The target is a YCII-related domain-containing protein from Flavobacteriaceae, or possibly one domain of it: MRKLILLLLFPFLISAQDNAENKSQFVALYTVGNLWDKDKEPQNQPYFKEHSAFLSKLRKEETITLGARFSDTGMIVLKATDLQSAKALLHQDVAIQNGLFTVEVHPFLPFYRGCLE

The starting binder was an antibody Fv: VH: QVQLVESGGGVVRPGRSLRLSCAASGFTFSDRGMNWVRQAPGKGLEWVAYIRSDGKIKYYRDSVKGRFTISRDDSKNTLYLQMNSLRTEDTAVYYCARRLGEYFPPFFPTNSLDVWGLGTTVTVSS VL: DIVMTQSPLSLSVTPGEPASISCRSSQSLEGYLDLNFLDWYLQKPGHSPQLLIYLASRRASGVPDRFSGSGSGTEYTLKISRVEAEDVGVYYCMQSLTYPKTFGQGTKLEIK

Predicted complex (target, then binder):
Amino acid sequence: MRKLILLLLFPFLISAQDNAENKSQFVALYTVGNLWDKDKEPQNQPYFKEHSAFLSKLRKEETITLGARFSDTGMIVLKATDLQSAKALLHQDVAIQNGLFTVEVHPFLPFYRGCLE
Amino acid sequence: QVQLVESGGGVVRPGRSLRLSCAASGFTFSDRGMNWVRQAPGKGLEWVAYIRSDGKIKYYRDSVKGRFTISRDDSKNTLYLQMNSLRTEDTAVYYCARRLGEYFPPFFPTNSLDVWGLGTTVTVSS
Amino acid sequence: DIVMTQSPLSLSVTPGEPASISCRSSQSLEGYLDLNFLDWYLQKPGHSPQLLIYLASRRASGVPDRFSGSGSGTEYTLKISRVEAEDVGVYYCMQSLTYPKTFGQGTKLEIK
């Protein structure tokens, strides 16, 4: 006679993941704006501290999934429901509002999977 | 291949001058901040000076301020350290070192030292 | 100036065994974007130093994955999961947050 040991543990793994799948990825590209002073180090620029805190908050909330720079450009990858939501979010940064930095936001569609670590 | 080669070391008496050179190749020199780091015989590493890629910002350790001048000539891909009023405590191997990544915000790169030269020896003795 | 203190100053390890080196700073090395401005360097005998780890935990190009960095604030650790003969040399931590840049006193790693 069969001993049927059904572990009813795995239904709980599915429900938590469905809500995360409503977001898409976007790349945001930062360059210096008109307020930037070339004769000052970054930490001495106006709004730089507020900018740092804003991005740190988004990273801790896991809204930002990747951060890097290349050439004169800062780059983040972020989660948002759509392009307009991503732009609106990043424009809450007073550094953007006051022209310390400018930002471009684009849909981001990876085609290779890899690990940067 | 990325390479840094120092020259201009030697043996001199206290109070004299030397100019060190660091020839860079294999990368765009004008895009990178550069450093000098020294190591006294049998001792640890000691940062000496930094120059930003555009030459507008320079930093020195306190013990060399007013005596040493860091400079760069981007047309020759060369970093310099002019060392005046040399003292016995300046005796060391001097390394040039490249700053990791190009300097410019918004995500300010670290001040890490990703490429090091071979070193040139400076001996200051009576 | 930020004082960097390493421990141990000397370490003797059997090949294939792990090693751990600690670095403590006199001030927090946490800076902008909540990044930790701590590097690790290796100077092999007769060679110039080479970068191993930057921003506390990021491996430099070409550095084997048996090297790892961790820590935050004032306390940092370099780990080597399996020591090899080529890992012999002096390890330095360096803070890159403020000028002057400052190094720890070094940790000499030897093979038993």

The site combined strands bearing Tyr30, Arg69 and Gly74 to Ile76, a helical surface from Phe48 to Ser56, and nearby loops. The antibody set CDR-H3 against the strands, CDR-L1 against the helix, and CDR-H2 beside Lys38 to Glu41.

Binder residues are marked VH or VL, unmarked residues are the target's, and numbering is sequential along each chain. Each step modified the parent, meaning the best design so far. All structures and effects on binding were computed rather than measured.

## Step 1: VH Phe104Glu + VH Phe107Ile

For binding, this pair was predicted to be severely detrimental. VH Phe104 had rested against Asp72, while VH Phe107 nestled among Tyr30, Leu55, Gly74, Met75 and Ile76. Isoleucine may fill that space poorly, and glutamate may repel Asp72, but the variant could not be placed reliably enough to tell.

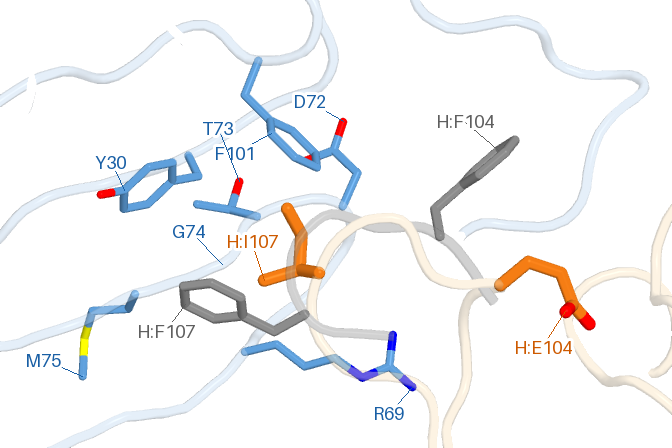
VH Phe104Glu + VH Phe107Ile near Tyr30, Arg69 and Asp72, with old side chains gray, new ones orange and target residues blue. The close-ups each come from a single predicted structure, whose polar contacts are dashed; the text follows the consensus of the predictions, so the two can differ.

## Step 2: VH Phe108Leu + VL Leu33His

Against the parent, this variant's modelled hold was looser. VH Phe108 had touched Pro42, and VL Leu33 had lain against Ser52 and Leu55. A polar histidine may suit that helical patch less well, though no dependable structure emerged and either swap could be responsible.

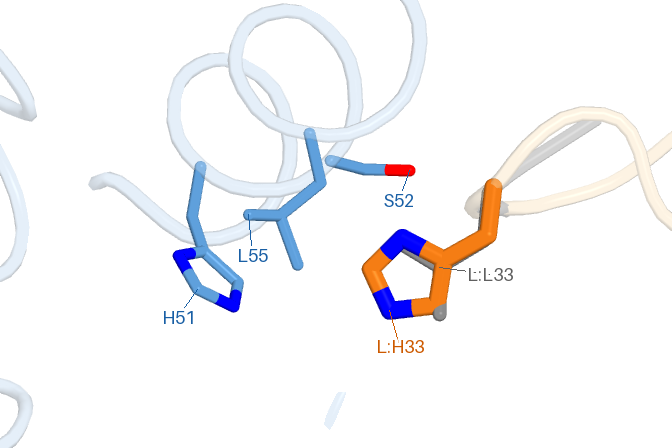
VL Leu33His beside His51, Ser52 and Leu55.

## Step 3: VH Tyr59His + VH Pro105Ala

Predicted affinity increased, and this variant became the parent. VH Pro105 had contacted Val32 and Trp36, whereas alanine met Asp72 and Thr73. VH position 59 only grazed Glu41 with either side chain.

Elsewhere, VH Tyr103 gained a hydrogen bond to the Lys40 backbone and VL Tyr32 to His51, while VH Phe104 and VH Phe107 lost their backbone bonds to Arg69. Removing proline's constraint may have let the loop resettle, although neither swap was tested alone.

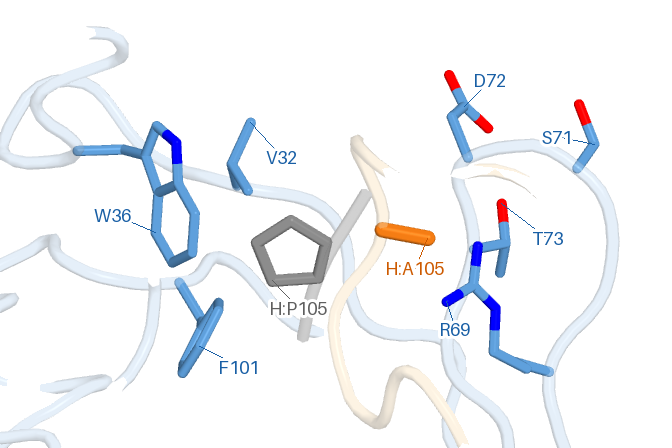
VH Pro105Ala among Val32, Trp36, Asp72 and Thr73.

## Step 4: VH Phe108Tyr + VL Tyr32Lys

These swaps were computed to be highly damaging to binding. VH Phe108, next to Pro42, acquired a hydroxyl, and a flexible positive side chain replaced the VL ring that had lain along Phe48, His51 and Ser52. Both made the contact surface more polar, but the resulting complex was too uncertain to interpret.

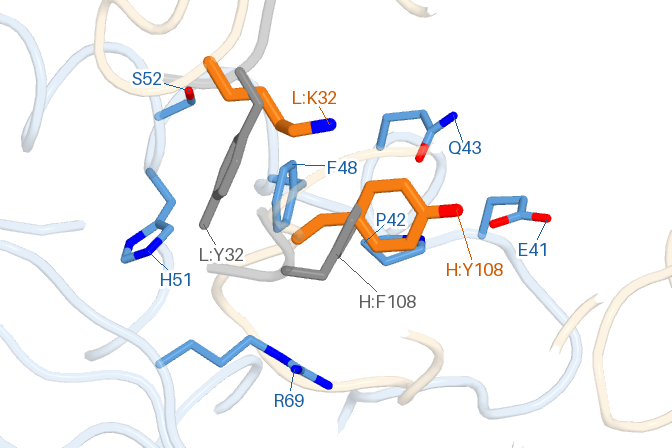
VH Phe108Tyr + VL Tyr32Lys near Pro42, Phe48, His51 and Ser52.

## Step 5: VL Tyr32Pro

The predicted hold was about as firm as that of the parent, which was kept. Proline still touched Phe48 but gave up Ser52 and the hydrogen bond to His51, while VH Ala105 picked up Arg69. The tyrosine's ring and hydroxyl therefore seemed replaceable, at least by a compact nonpolar residue.

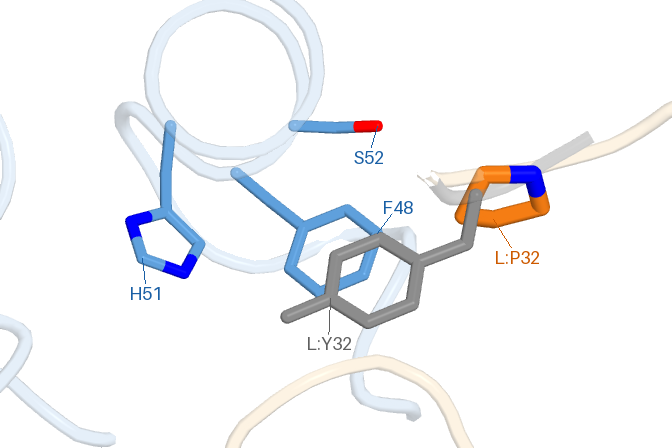
VL Tyr32Pro facing Phe48, His51 and Ser52.

## Step 6: VH Tyr103Arg + VL Asp34Leu

Computed affinity decreased. Arginine formed a salt bridge with Asp72, abandoning tyrosine's contact with Pro42 and its hydrogen bond to the Lys40 backbone. Leucine touched Ser56 but could not keep aspartate's salt bridge to Lys60. The new charge pair apparently did not repay those losses.

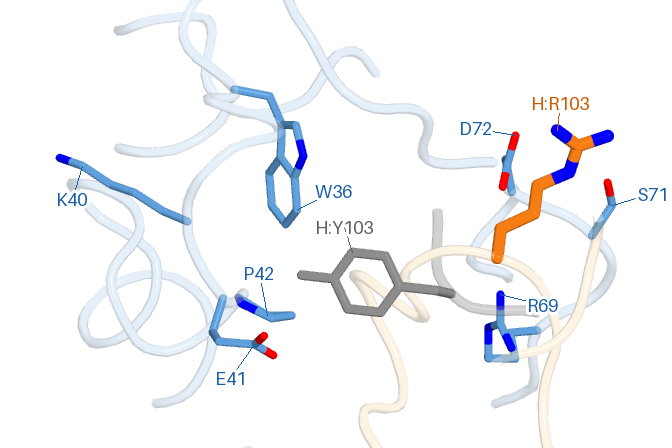
VH Tyr103Arg with Lys40, Pro42 and Asp72.

## Step 7: VH Gly101Ile + VL Tyr32Glu

This combination was strongly detrimental to predicted binding. Isoleucine pressed against Arg69, which glycine had hardly reached, and glutamate kept Phe48 but lost His51 and Ser52. Proline had shed those same contacts harmlessly, so the likelier cause was the charge beside Phe48, the bulk beside Arg69, or both.

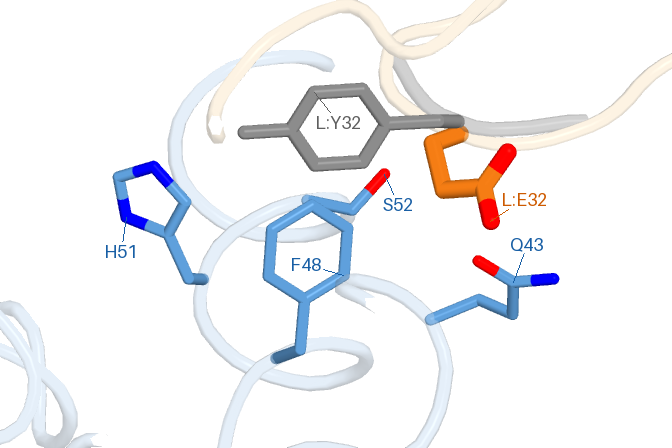
VL Tyr32Glu beside Phe48, His51 and Ser52.

## Step 8: VH Pro109Gly

The modelled grip was essentially unchanged, and the parent stayed. Proline had leaned on Arg69, whereas glycine merely brushed it. Neither that contact nor the ring's stiffness appeared to matter much here.

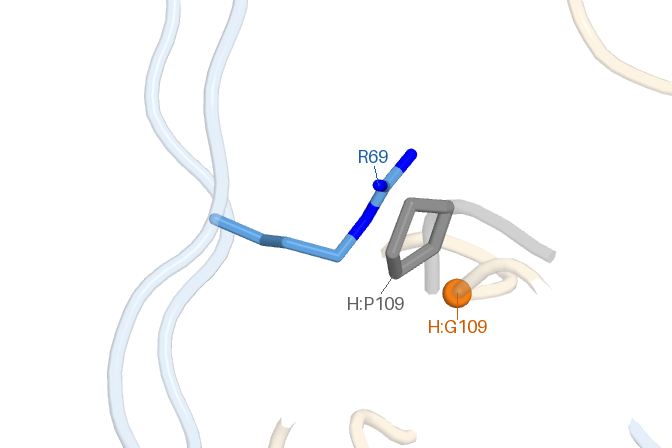
VH Pro109Gly next to Arg69.

## Step 9: VH Thr110Pro + VL Glu30Val

Predicted affinity rose, and both swaps were carried forward. Neither position made lasting contact with the target before or after, so the effect was presumably indirect, perhaps through loop shape.

Hydrogen bonds appeared between VH His59 and Glu41 and between the VH Phe107 backbone and Arg69. Meanwhile, VH Arg52 lost its salt bridge to Glu41, and VH Tyr103 its bond to Lys40. These exchanges did not reveal which swap helped.

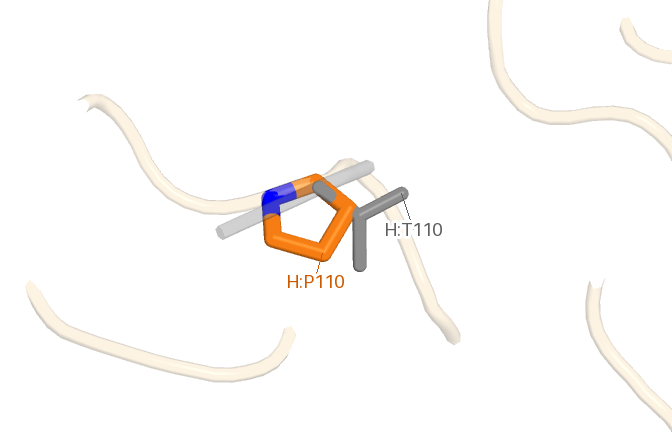
VH Thr110Pro, with no target residue close enough to draw.

## Step 10: VH Phe107Tyr + VL Tyr32Arg

The pair was predicted to harm binding greatly, and no trustworthy bound arrangement was found. Tyrosine added a hydroxyl where VH Phe107 had fitted against Tyr30, Leu55 and Ile76, a largely nonpolar recess that may have no room for it. Arginine introduced a charge at the VL position facing Phe48, another plausible cost.

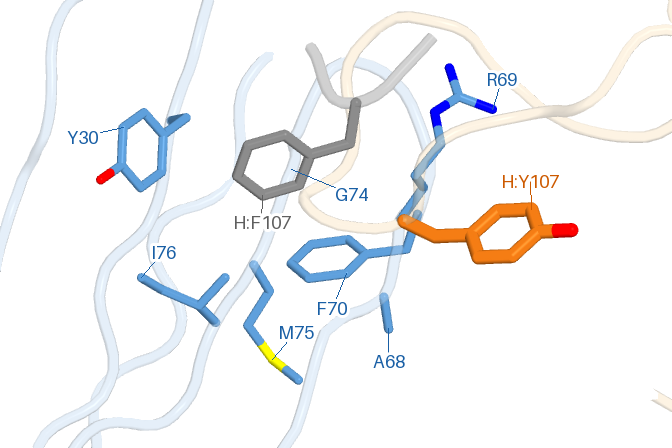
VH Phe107Tyr, overlaid on the parent's pose, among Tyr30, Arg69, Met75 and Ile76.

## Step 11: VH Pro106Ser + VL Arg59His

Compared with the parent, the computed hold was far looser. Serine hydrogen-bonded to the Tyr30 backbone and stayed against Phe101, but lacked proline's contacts with Thr31, Val32 and Thr73. Histidine scarcely reached Glu117, arginine's former salt-bridge partner. The added hydrogen bond seemed poor compensation for the lost packing and charge pairing.

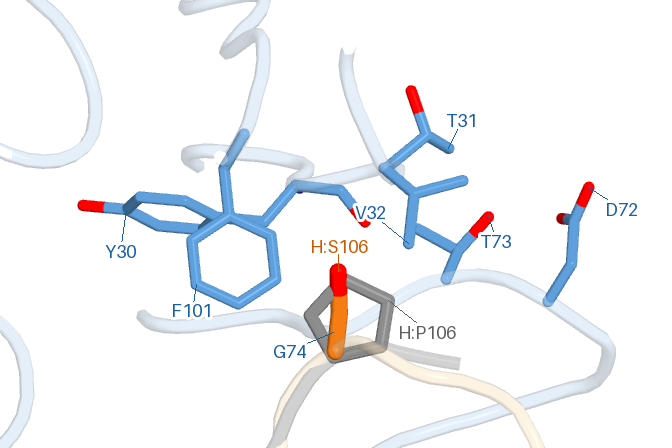
VH Pro106Ser with Tyr30, Thr31, Val32, Thr73 and Phe101.

## Step 12: VH Glu102Tyr + VH Phe104Asp

Expected affinity fell sharply. Tyrosine preserved glutamate's backbone hydrogen bond to Arg69 and added contact with Ser71. Aspartate lost phenylalanine's packing against Lys38 and only skimmed Val32 and Trp36, unpromising neighbours for a charge. VH Phe107 also lost its backbone bond to Arg69, suggesting that the disturbance spread along the loop.

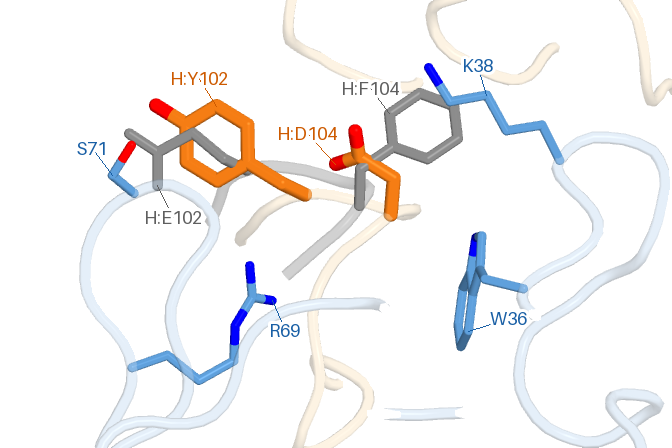
VH Glu102Tyr + VH Phe104Asp near Trp36, Lys38, Arg69 and Ser71.

## Step 13: VH Phe104Pro

This swap was beneficial for predicted binding and gave the new parent. Where phenylalanine had leaned on Lys38, proline settled against Val32, and neighbouring VH Tyr103 gained both packing and a hydrogen bond with Trp36. Made alone, the swap could take the credit. Proline probably offered Val32 a suitable nonpolar surface while holding the backbone in a shape that positioned the tyrosine.

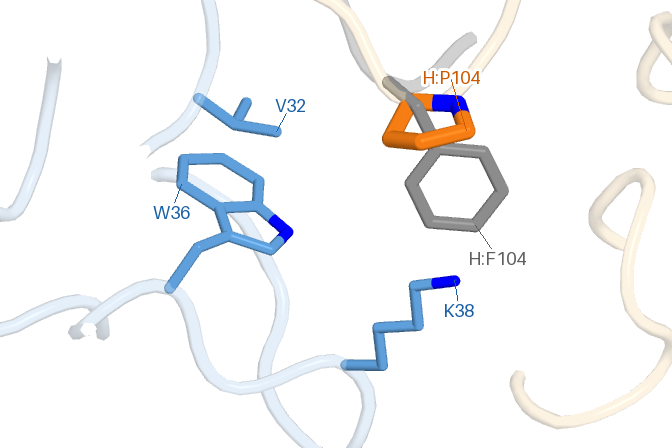
VH Phe104Pro beside Val32, Trp36 and Lys38.

## Step 14: VH Gly101Gln + VH Tyr103Arg

The modelled hold was weaker than the parent's. Glutamine lay against Arg69, and the new arginine bonded to that residue through its backbone. However, tyrosine's interactions with Trp36 vanished, as did the VH Glu102 backbone bond to Arg69. This echoed steps 6 and 7, again without separating the effect of enlarging the glycine from that of losing the tyrosine.

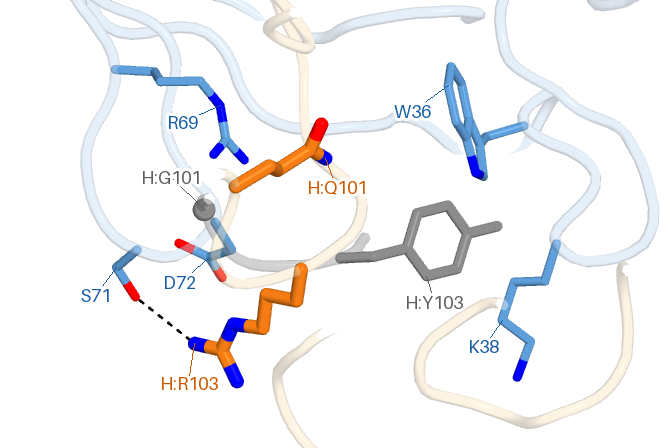
VH Gly101Gln + VH Tyr103Arg near Trp36, Arg69 and Asp72.

## Step 15: VL Leu33Gly

Computed affinity dropped. Leucine had covered Ser52 and Leu55, with a backbone hydrogen bond to Ser52, while glycine made no stable contact. The binder shifted, bringing VH Ile57 against Asp39, Lys40 and Glu41 and parting VH Tyr103 from Trp36. The leucine seemed to act as an anchor that helped orient the whole Fv.

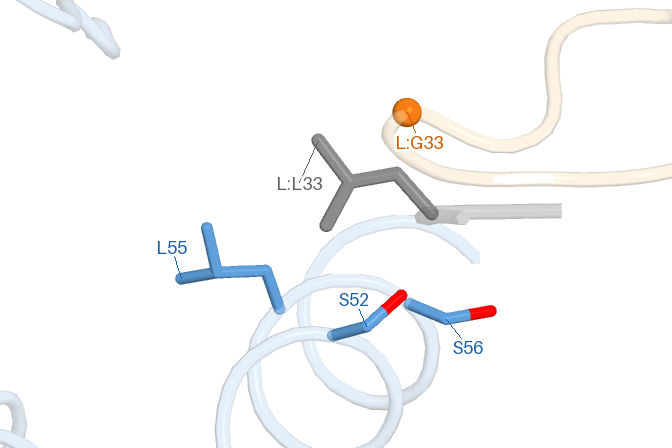
VL Leu33Gly facing Ser52, Leu55 and Ser56.

## Step 16: VH Ala105Leu

The swap was predicted to be detrimental to binding. Alanine had sat against Asp72, whereas leucine met Arg69. VH Pro106 lost its backbone bond to Arg69, VH Phe107 its packing there, and VH Tyr103 its packing with Trp36. The larger side chain probably displaced its neighbours.

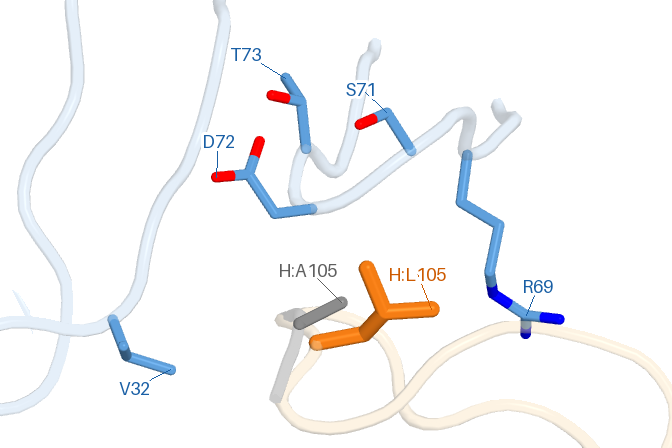
VH Ala105Leu among Arg69, Ser71, Asp72 and Thr73.

## The resulting design

The best design came from step 13 and was predicted to bind far better than the start. It carried VH Tyr59His + VH Phe104Pro + VH Pro105Ala + VH Thr110Pro + VL Glu30Val: VH: QVQLVESGGGVVRPGRSLRLSCAASGFTFSDRGMNWVRQAPGKGLEWVAYIRSDGKIKHYRDSVKGRFTISRDDSKNTLYLQMNSLRTEDTAVYYCARRLGEYPAPFFPPNSLDVWGLGTTVTVSS VL: DIVMTQSPLSLSVTPGEPASISCRSSQSLVGYLDLNFLDWYLQKPGHSPQLLIYLASRRASGVPDRFSGSGSGTEYTLKISRVEAEDVGVYYCMQSLTYPKTFGQGTKLEIK

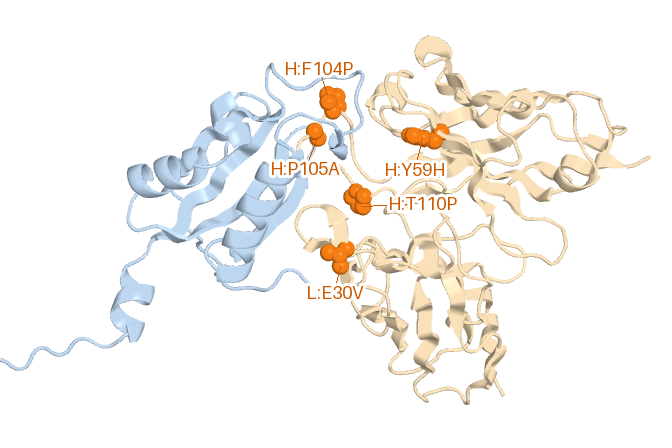
The final complex, with the target pale blue, the binder pale orange and side chains that differ from the start as orange spheres.

## What this target wants

The predictions favor a nonpolar CDR-H3 tip, with VH Pro106 and VH Phe107 fitted against the strands around Tyr30 and their backbones bonded to Arg69. Leading into it, they favor aromatic VH Tyr103 against Trp36, proline at VH 104 against Val32, and a small residue at VH 105. On the helix, they favor a hydrophobic anchor like VL Leu33. Around this core, the best model placed VH Phe108 against Pro42 and Phe48, and paired VH Arg52 with the Lys38 backbone, VH His59 with Glu41, and VL Arg58 with Glu117.

Proline at VL 32 and glycine at VH 109 were tolerated. The clearest things to avoid are removing the VL 33 side chain and putting a bulky leucine at VH 105. Paired swaps also argue, less directly, against charge at VL 32, acids at VH 104, arginine at VH 103, bulk at VH 101, and replacing VH Pro106, VH Phe107 or VH Phe108.